# Substitutions in a nanobody against a bacterial response regulator

The target is a bacterial two-component system response regulator, or possibly one domain of it.

Target sequence: MEDELTMPSEPRVRPLILLADDDVDIRTLVRLAIEGIDCDIIEASDGEIALEQILVEAPNLVVLDVMMPGLTGWEVCKYVKSKEGYKEIQILMLTAVGETVNQMTAPLYGADAYLDKPFDMDEIVQVIQGLLSKLKS

Starting nanobody, numbered sequentially along the chain: EVQLVESGGGLVQAGESLRLSCAASGSLSNVIKLGWYRQPPGKQREGVAAILLSGRLVYAESVKGRFAISKANAKNTVYLQMNSLRPEDTAVYYCKVDRLYGDYWGQGTQVTVSS

Here is the predicted structure of the unmutated complex.
């Protein structure tokens, strides 16, 4: 039986979104894109920090870059989705153009959505809002 | 592959202390989370304490302030110091290592605390 020592037991009033990307410009762009959404935001600049934030804070949604120092976004996604208490966390992968085909990679790791970089601001807002709409309180 | 061997369990009186050890026979270099779990009689297995990738320590509320998890990197060994033991701490204690591609469990060591 899996056990989730760090999972919060109560639903959040406002969604918590983790922005995990080593590029501060990407994190700033995503913050700007979602400033109209009623949510709280935390950030991580590498894959190991991202994974720890997920384990400790249990965000509702993670915007997760693939190529980060330490653990890759795919490694973080695979680990999180393999754990009973964390697998409902929504994960949006940000992928580079010319990387692994998302349909082939996503079933292996369980990501909920994918977006190529560079992305339109409207596009990422729509994807994030769609993922947040799957959350029920 | 990582093989885990727990030791240090036994029968103790309430209020006494016990130290569990978990020796890993292989490399712990890709370990995401390293921890102790327990299964009380007739209950589901529950988490006790863990060391996260950053070195951060987490504890179940029921053991906070009484139990301490630590590791000795040179020995590939994780410890659980259990102080002020209570009869409800009676359980089989398991060591667990979480890696990216799978979890590894020890066989468990029995801890029995008599009143």
């Amino acid at each position: 039986m899996e056990d989730e020592l760090t999972m919060p037991s109560e639903p959040r009033v406002r969604p918590l979104i983790l922005l995990a990307d080593d590029d501060v410009d990407i994190r700033t762009l995503v913050r700007l894109a979602i400033e109209g959404i009623d949510c709280d935001i935390i950030e991580a600049s590498d894959g190991e920090i991202a994974l720890e934030q997920i384990l400790v804070e249990a965000p509702n949604l993670v915007v997760l870059d693939v190529m980060m120092p330490g653990l890759t976004g795919w490694e973080v996604c695979k680990y999180v989705k393999s754990k009973e208490g964390y697998k409902e966390i929504q994960i949006l992968m940000l992928t580079a153009v010319g990387e692994t085909v998302n349909q082939m990679t996503a079933p292996l790791y369980g990501a909920d959505a994918y977006l190529d970089k560079p992305f339109d601001m409207d596009e990422i807002v729509q994807v994030i809002q769609g993922l947040l709409s799957k959350l029920k309180s | 592959e990582v093989q885990l061997v727990e030791s240090g369990g036994g029968l103790v009186q309430a209020g006494e202390s016990l130290r569990l050890s978990c020796a890993a026979s292989g490399s712990l270099s890709n370990v995401i989370k390293l921890g102790w779990y327990r299964q009380p009689p007739g209950k589901q297995r529950e988490g006790v304490a863990a060391i996260l990738l950053s070195g951060r320590l987490v504890y179940a509320e029921s053991v906070k302030g009484r139990f301490a998890i630590s590791k000795a990197n040179a020995k590939n060994t994780v410890y659980l110091q259990m102080n002020s033991l209570r009869p409800e701490d009676t359980a089989v204690y398991y060591c667990k290592v979480d890696r990216l591609y799978g979890d590894y469990w020890g066989q468990g060591t029995q801890v029995t605390v008599s009143s």

Every structure described here, and every gain, loss or tie in binding, is computed rather than measured.

1. The first round changes the binder's L to R at position 52, S to V at 54, D to E at 98 and L to A at 100. In CDR2, L52 grazes target E52, L55 and V56, and S54 hydrogen-bonds to E52. In CDR3, D98 engages target Y79 and K83, and L100 rests on E75. Once these substitutions are made, the binder is predicted to grip far more loosely than the starting design. No reliable pose emerges, and the cause cannot be assigned to one substitution.

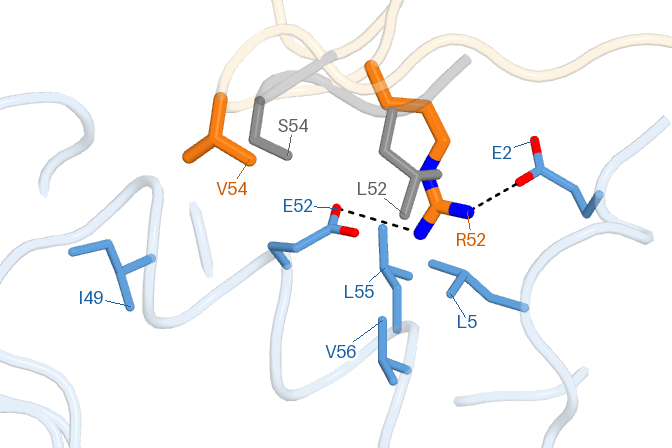
L to R at 52 and S to V at 54 near target E52, L55 and V56, with old side chains gray, new ones orange and target residues blue. The close-ups each come from a single predicted structure, whose polar contacts are dashed; the discussion ignores those that don't recur across predictions.

2. Y to D at position 59 replaces a CDR2 residue that only brushes target L5. For this substitution, the model expects binding to hold about level. D59 is equally peripheral, which probably explains the tolerance. The starting design remains the current lead.

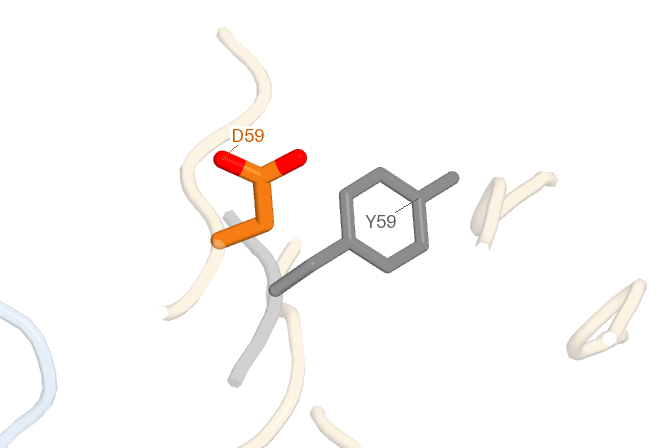
Y to D at 59, with no target residue near enough to draw.

3. D to F at position 98 replaces a carboxylate that forms a salt bridge with target K83 and both packs against and hydrogen-bonds to Y79. With phenylalanine, the binder appears in the prediction to bind less tightly. F98 lies against target D3 instead. The ring cannot supply the lost polar bonds, a likely reason for the decline.

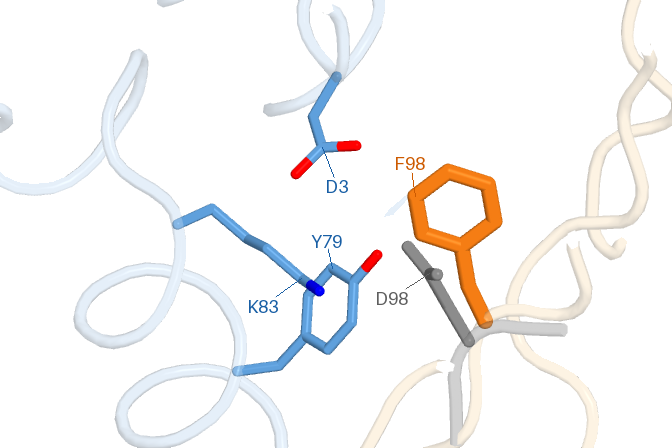
D to F at 98, with target D3, Y79 and K83.

4. This round combines I to N at position 32, D to I at 98, R to F at 99 and Y to Q at 101. I32, in CDR1, packs against target L51 and Y79. In CDR3, D98 holds target Y79 and K83, R99 skims Y79, and Y101 leans on K78. If these are introduced, the computed verdict is severe impairment, with no dependable pose. Lost nonpolar packing and lost polar bonds may both contribute.

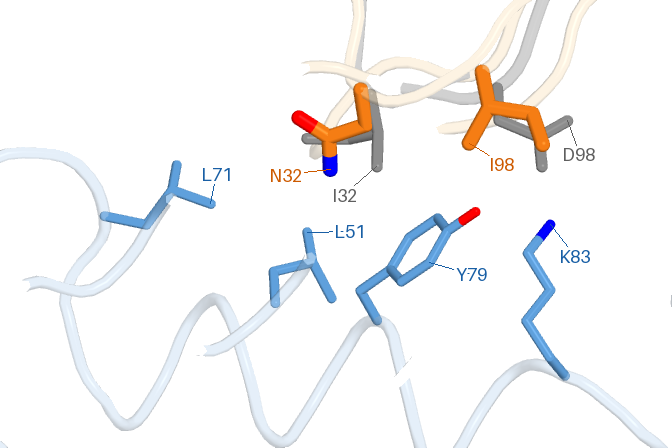
D to I at 98 and I to N at 32, overlaid on the earlier pose with target L51, Y79 and K83.

5. The substitutions are A to P at position 50, L to E at 52, R to L at 56 and Y to N at 101. A50 lightly touches target L5, L52 grazes E52, L55 and V56, R56 meets V56 and pairs with E52, and Y101 contacts K78. The set seems to diminish predicted affinity greatly, and the complex cannot be placed with confidence. Removing a positive charge and adding a negative one beside target E52 could be unfavorable, though neither change is tested alone.

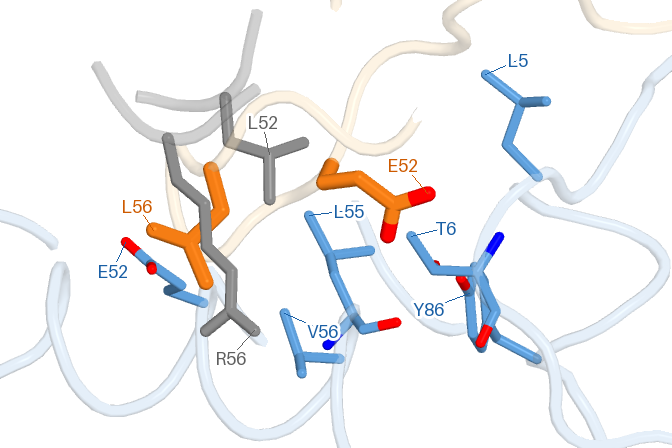
R to L at 56 and L to E at 52, overlaid on the earlier pose with target E52, L55 and V56.

6. R to T at position 99 shortens a CDR3 side chain that makes only glancing contact with target Y79. Once it is made, the binder is expected to grip more tightly than the current lead. T99 is just as marginal to the interface, so the contacts do not explain the gain. The substitution is carried forward.

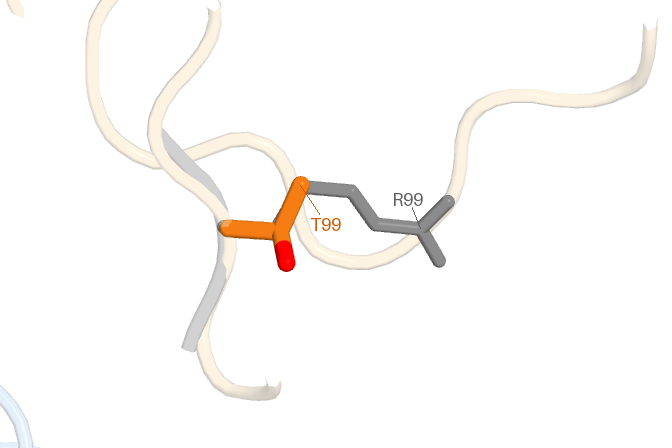
R to T at 99, with no target residue within drawing range.

7. D to I at position 98, now on its own, replaces the partner of target Y79 and K83. For this substitution, the model expects binding to fall sharply, and it finds no convincing pose. Like phenylalanine, isoleucine offers no side-chain hydrogen bond, which suggests that this site needs a polar group.

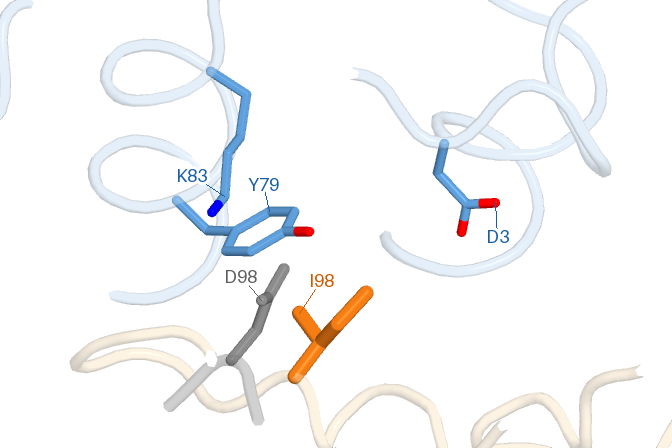
D to I at 98, with target D3, Y79 and K83.

8. The binder receives I to L at position 32, L to R at 53, V to T at 58 and L to W at 100. All the old residues make packing contacts: I32 with target L51 and Y79, L53 with E48 and L71, V58 with L5 and T6, and L100 with E75. With these substitutions, the modelled binder appears to bind far less tightly. Its pose is uncertain, so the damage cannot be located.

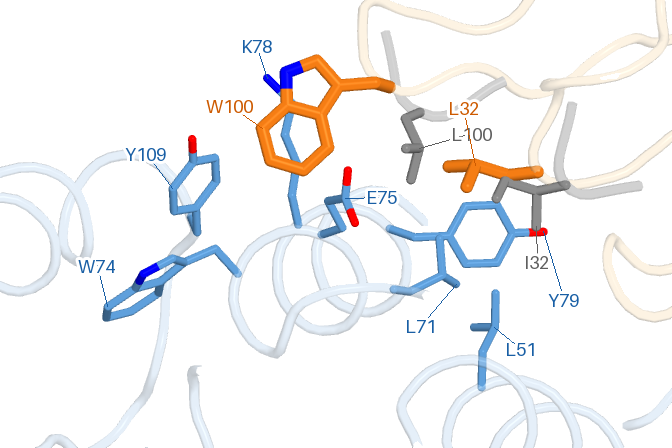
L to W at 100 and I to L at 32, with target L51, L71, E75 and Y79.

9. Next come L to K at position 53, S to E at 54, D to Y at 98 and L to R at 100. L53 sits against target E48 and L71, S54 bonds to E52, D98 to Y79 and K83, and L100 covers E75. If these are introduced, the predicted verdict is again severe impairment, without a trustworthy pose. Placing positive residues near target glutamates thus guarantees nothing, at least alongside the other changes.

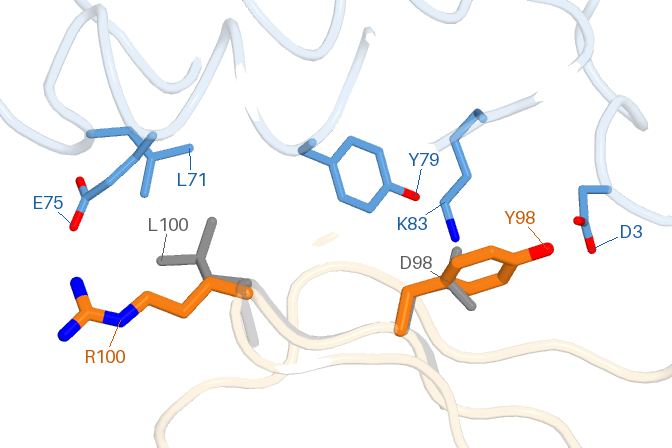
D to Y at 98 and L to R at 100, overlaid on the earlier pose with target E75, Y79 and K83.

10. L to F at position 100 enlarges the CDR3 residue lying on target E75. The substitution seems to diminish computed affinity. F100 keeps E75 and reaches L71, but binder I32 loses its contact with target L51. The ring may gain its extra contact by disturbing the neighboring fit.

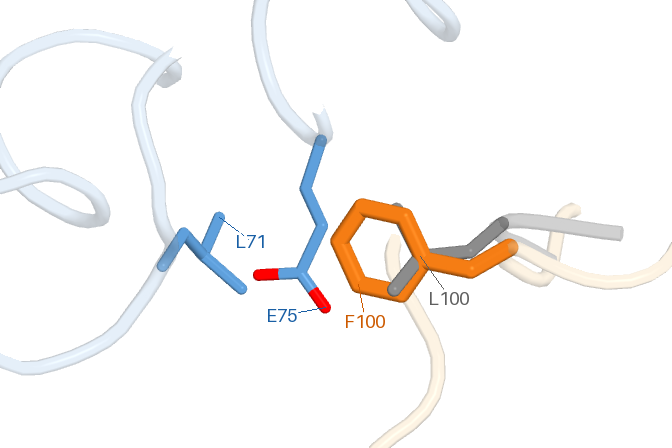
L to F at 100, with target L71 and E75.

11. S to M at position 54 replaces the small CDR2 residue that hydrogen-bonds to target E52. Once it is made, the binder is predicted to grip more tightly than the current lead. M54 packs along target E48 and E52 and bonds to E52 through its backbone, while binder L53 gains contact with L51 and E52. Broader coverage of this helix apparently outweighs the loss of binder R56's salt bridge to E52. M54 is retained.

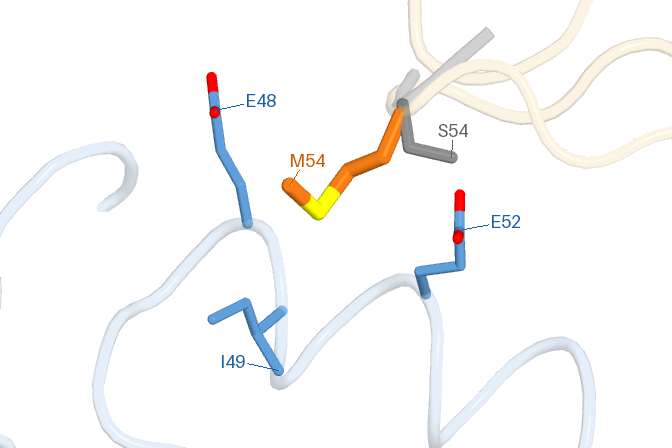
S to M at 54, with target E48, I49 and E52.

12. This round makes S to F at position 29, K to A at 33, M to G at 54 and D to E at 103. S29 has no steady contact, K33 and D103 form salt bridges with target D3 and K83 respectively, and M54 covers E48 and E52. For the combination, the model expects binding to fall. F29 finds no partner, A33 touches target E2, and G54 and E103 scarcely reach E52 and K83. The lost bridges and packing probably outweigh new contacts elsewhere.

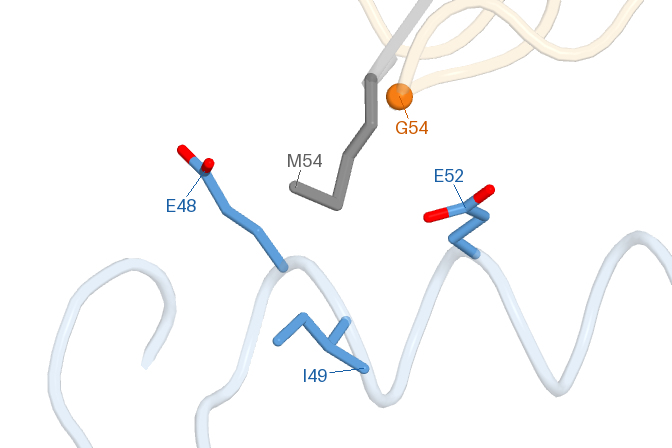
M to G at 54, with target E48, I49 and E52.

13. The substitutions are N to R at position 30, K to I at 33, L to I at 53 and D to S at 98. In CDR1, N30 has no stable partner and K33 pairs with target D3. L53 packs against target E48, L51 and E52, while D98 holds Y79 and K83 but lies near the like-charged D3. With these changes, the binder appears in the model to bind more tightly. R30 forms a salt bridge with target E75, I33 meets L55, and I53 contacts E48, E52 and L71. S98 hydrogen-bonds to Y79 and K83, plausibly preserving the polar link without repelling D3. No single substitution can be credited, and all enter the current lead.

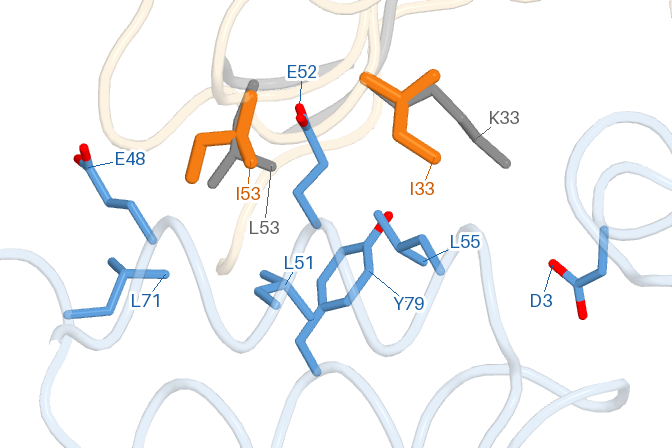
L to I at 53 and K to I at 33, with target D3, E48, E52, L55 and L71.

14. The binder takes R to W at position 30, M to L at 54, K to N at 96 and D to Y at 103. R30 pairs with target E75, M54 covers E48, I49 and E52, K96 touches E2, and D103 pairs with K83. If these are introduced, the computed verdict is impairment. L54 keeps the methionine's contacts, W30 rests on target L71, N96 disengages, and Y103 hydrogen-bonds to S82. Losing the salt bridges, along with the bond from binder S98 to K83, is a plausible cause.

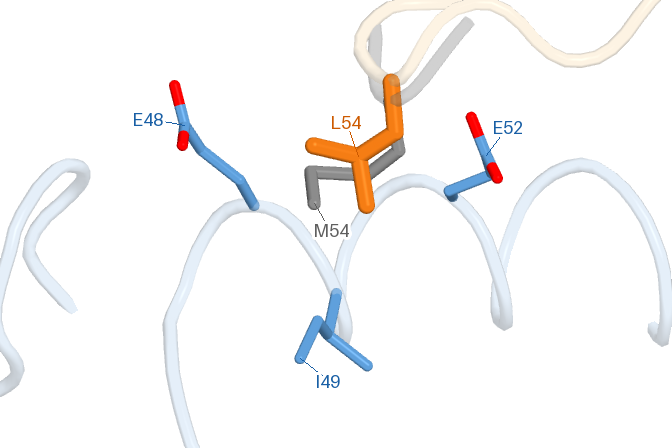
M to L at 54, with target E48, I49 and E52.

15. M to F at position 54 replaces the side chain lying along target E48, I49 and E52. The substitution seems to diminish predicted affinity greatly. F54 touches the same residues, but the backbone hydrogen bond to E52 disappears, and binder I53 trades E52 and L71 for L51. A rigid ring may displace the loop where flexible methionine fits.

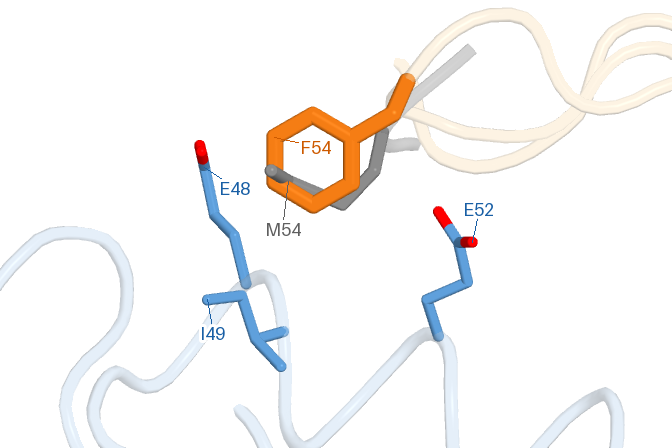
M to F at 54, with target E48, I49 and E52.

16. Y to N at position 59 revisits the residue that brushes target L5. Once it is made, the binder is expected to grip about as tightly as the current lead. N59 remains at the margin, as aspartate did, and the lead keeps its tyrosine.

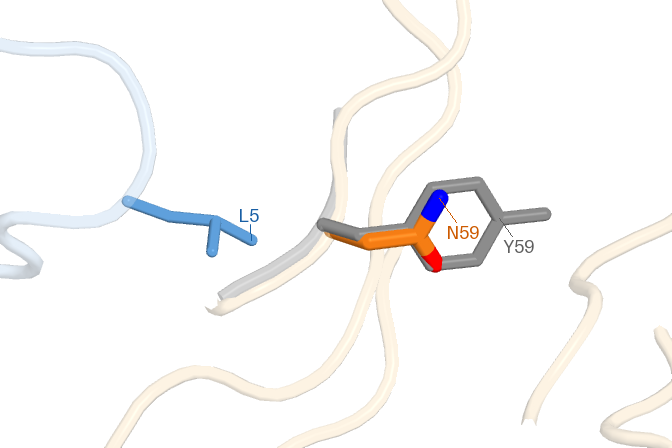
Y to N at 59, with target L5.

The best design is that of round 13, which carries R30, I33, I53, M54, S98 and T99. It has a confidently modelled interface and is predicted to bind far better than the start.

Its sequence: EVQLVESGGGLVQAGESLRLSCAASGSLSRVIILGWYRQPPGKQREGVAAILIMGRLVYAESVKGRFAISKANAKNTVYLQMNSLRPEDTAVYYCKVSTLYGDYWGQGTQVTVSS

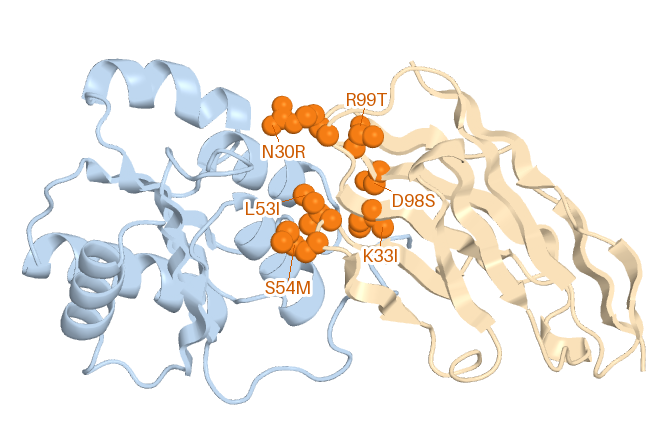
The final complex, with the target pale blue, the binder pale orange and side chains that differ from the start as orange spheres.

The predictions favor aliphatic side chains against the target helix running through E48 to V56, supplied by binder positions 32, 33, 52, 53 and 54. Position 54 does best with flexible methionine and a backbone hydrogen bond to target E52. Binder R56 and V58 extend the contact to target V56, L5 and T6.

Around target E75, Y79 and K83, the predictions favor a small polar residue at binder position 98, leucine at 100, and the complementary charges of R30 and D103, although those charges are only tested in combinations. Threonine is preferred to arginine at 99 for reasons the contacts do not reveal, and position 59 tolerates change. The substitutions to avoid are phenylalanine at 54 or 100, and nonpolar side chains at 98.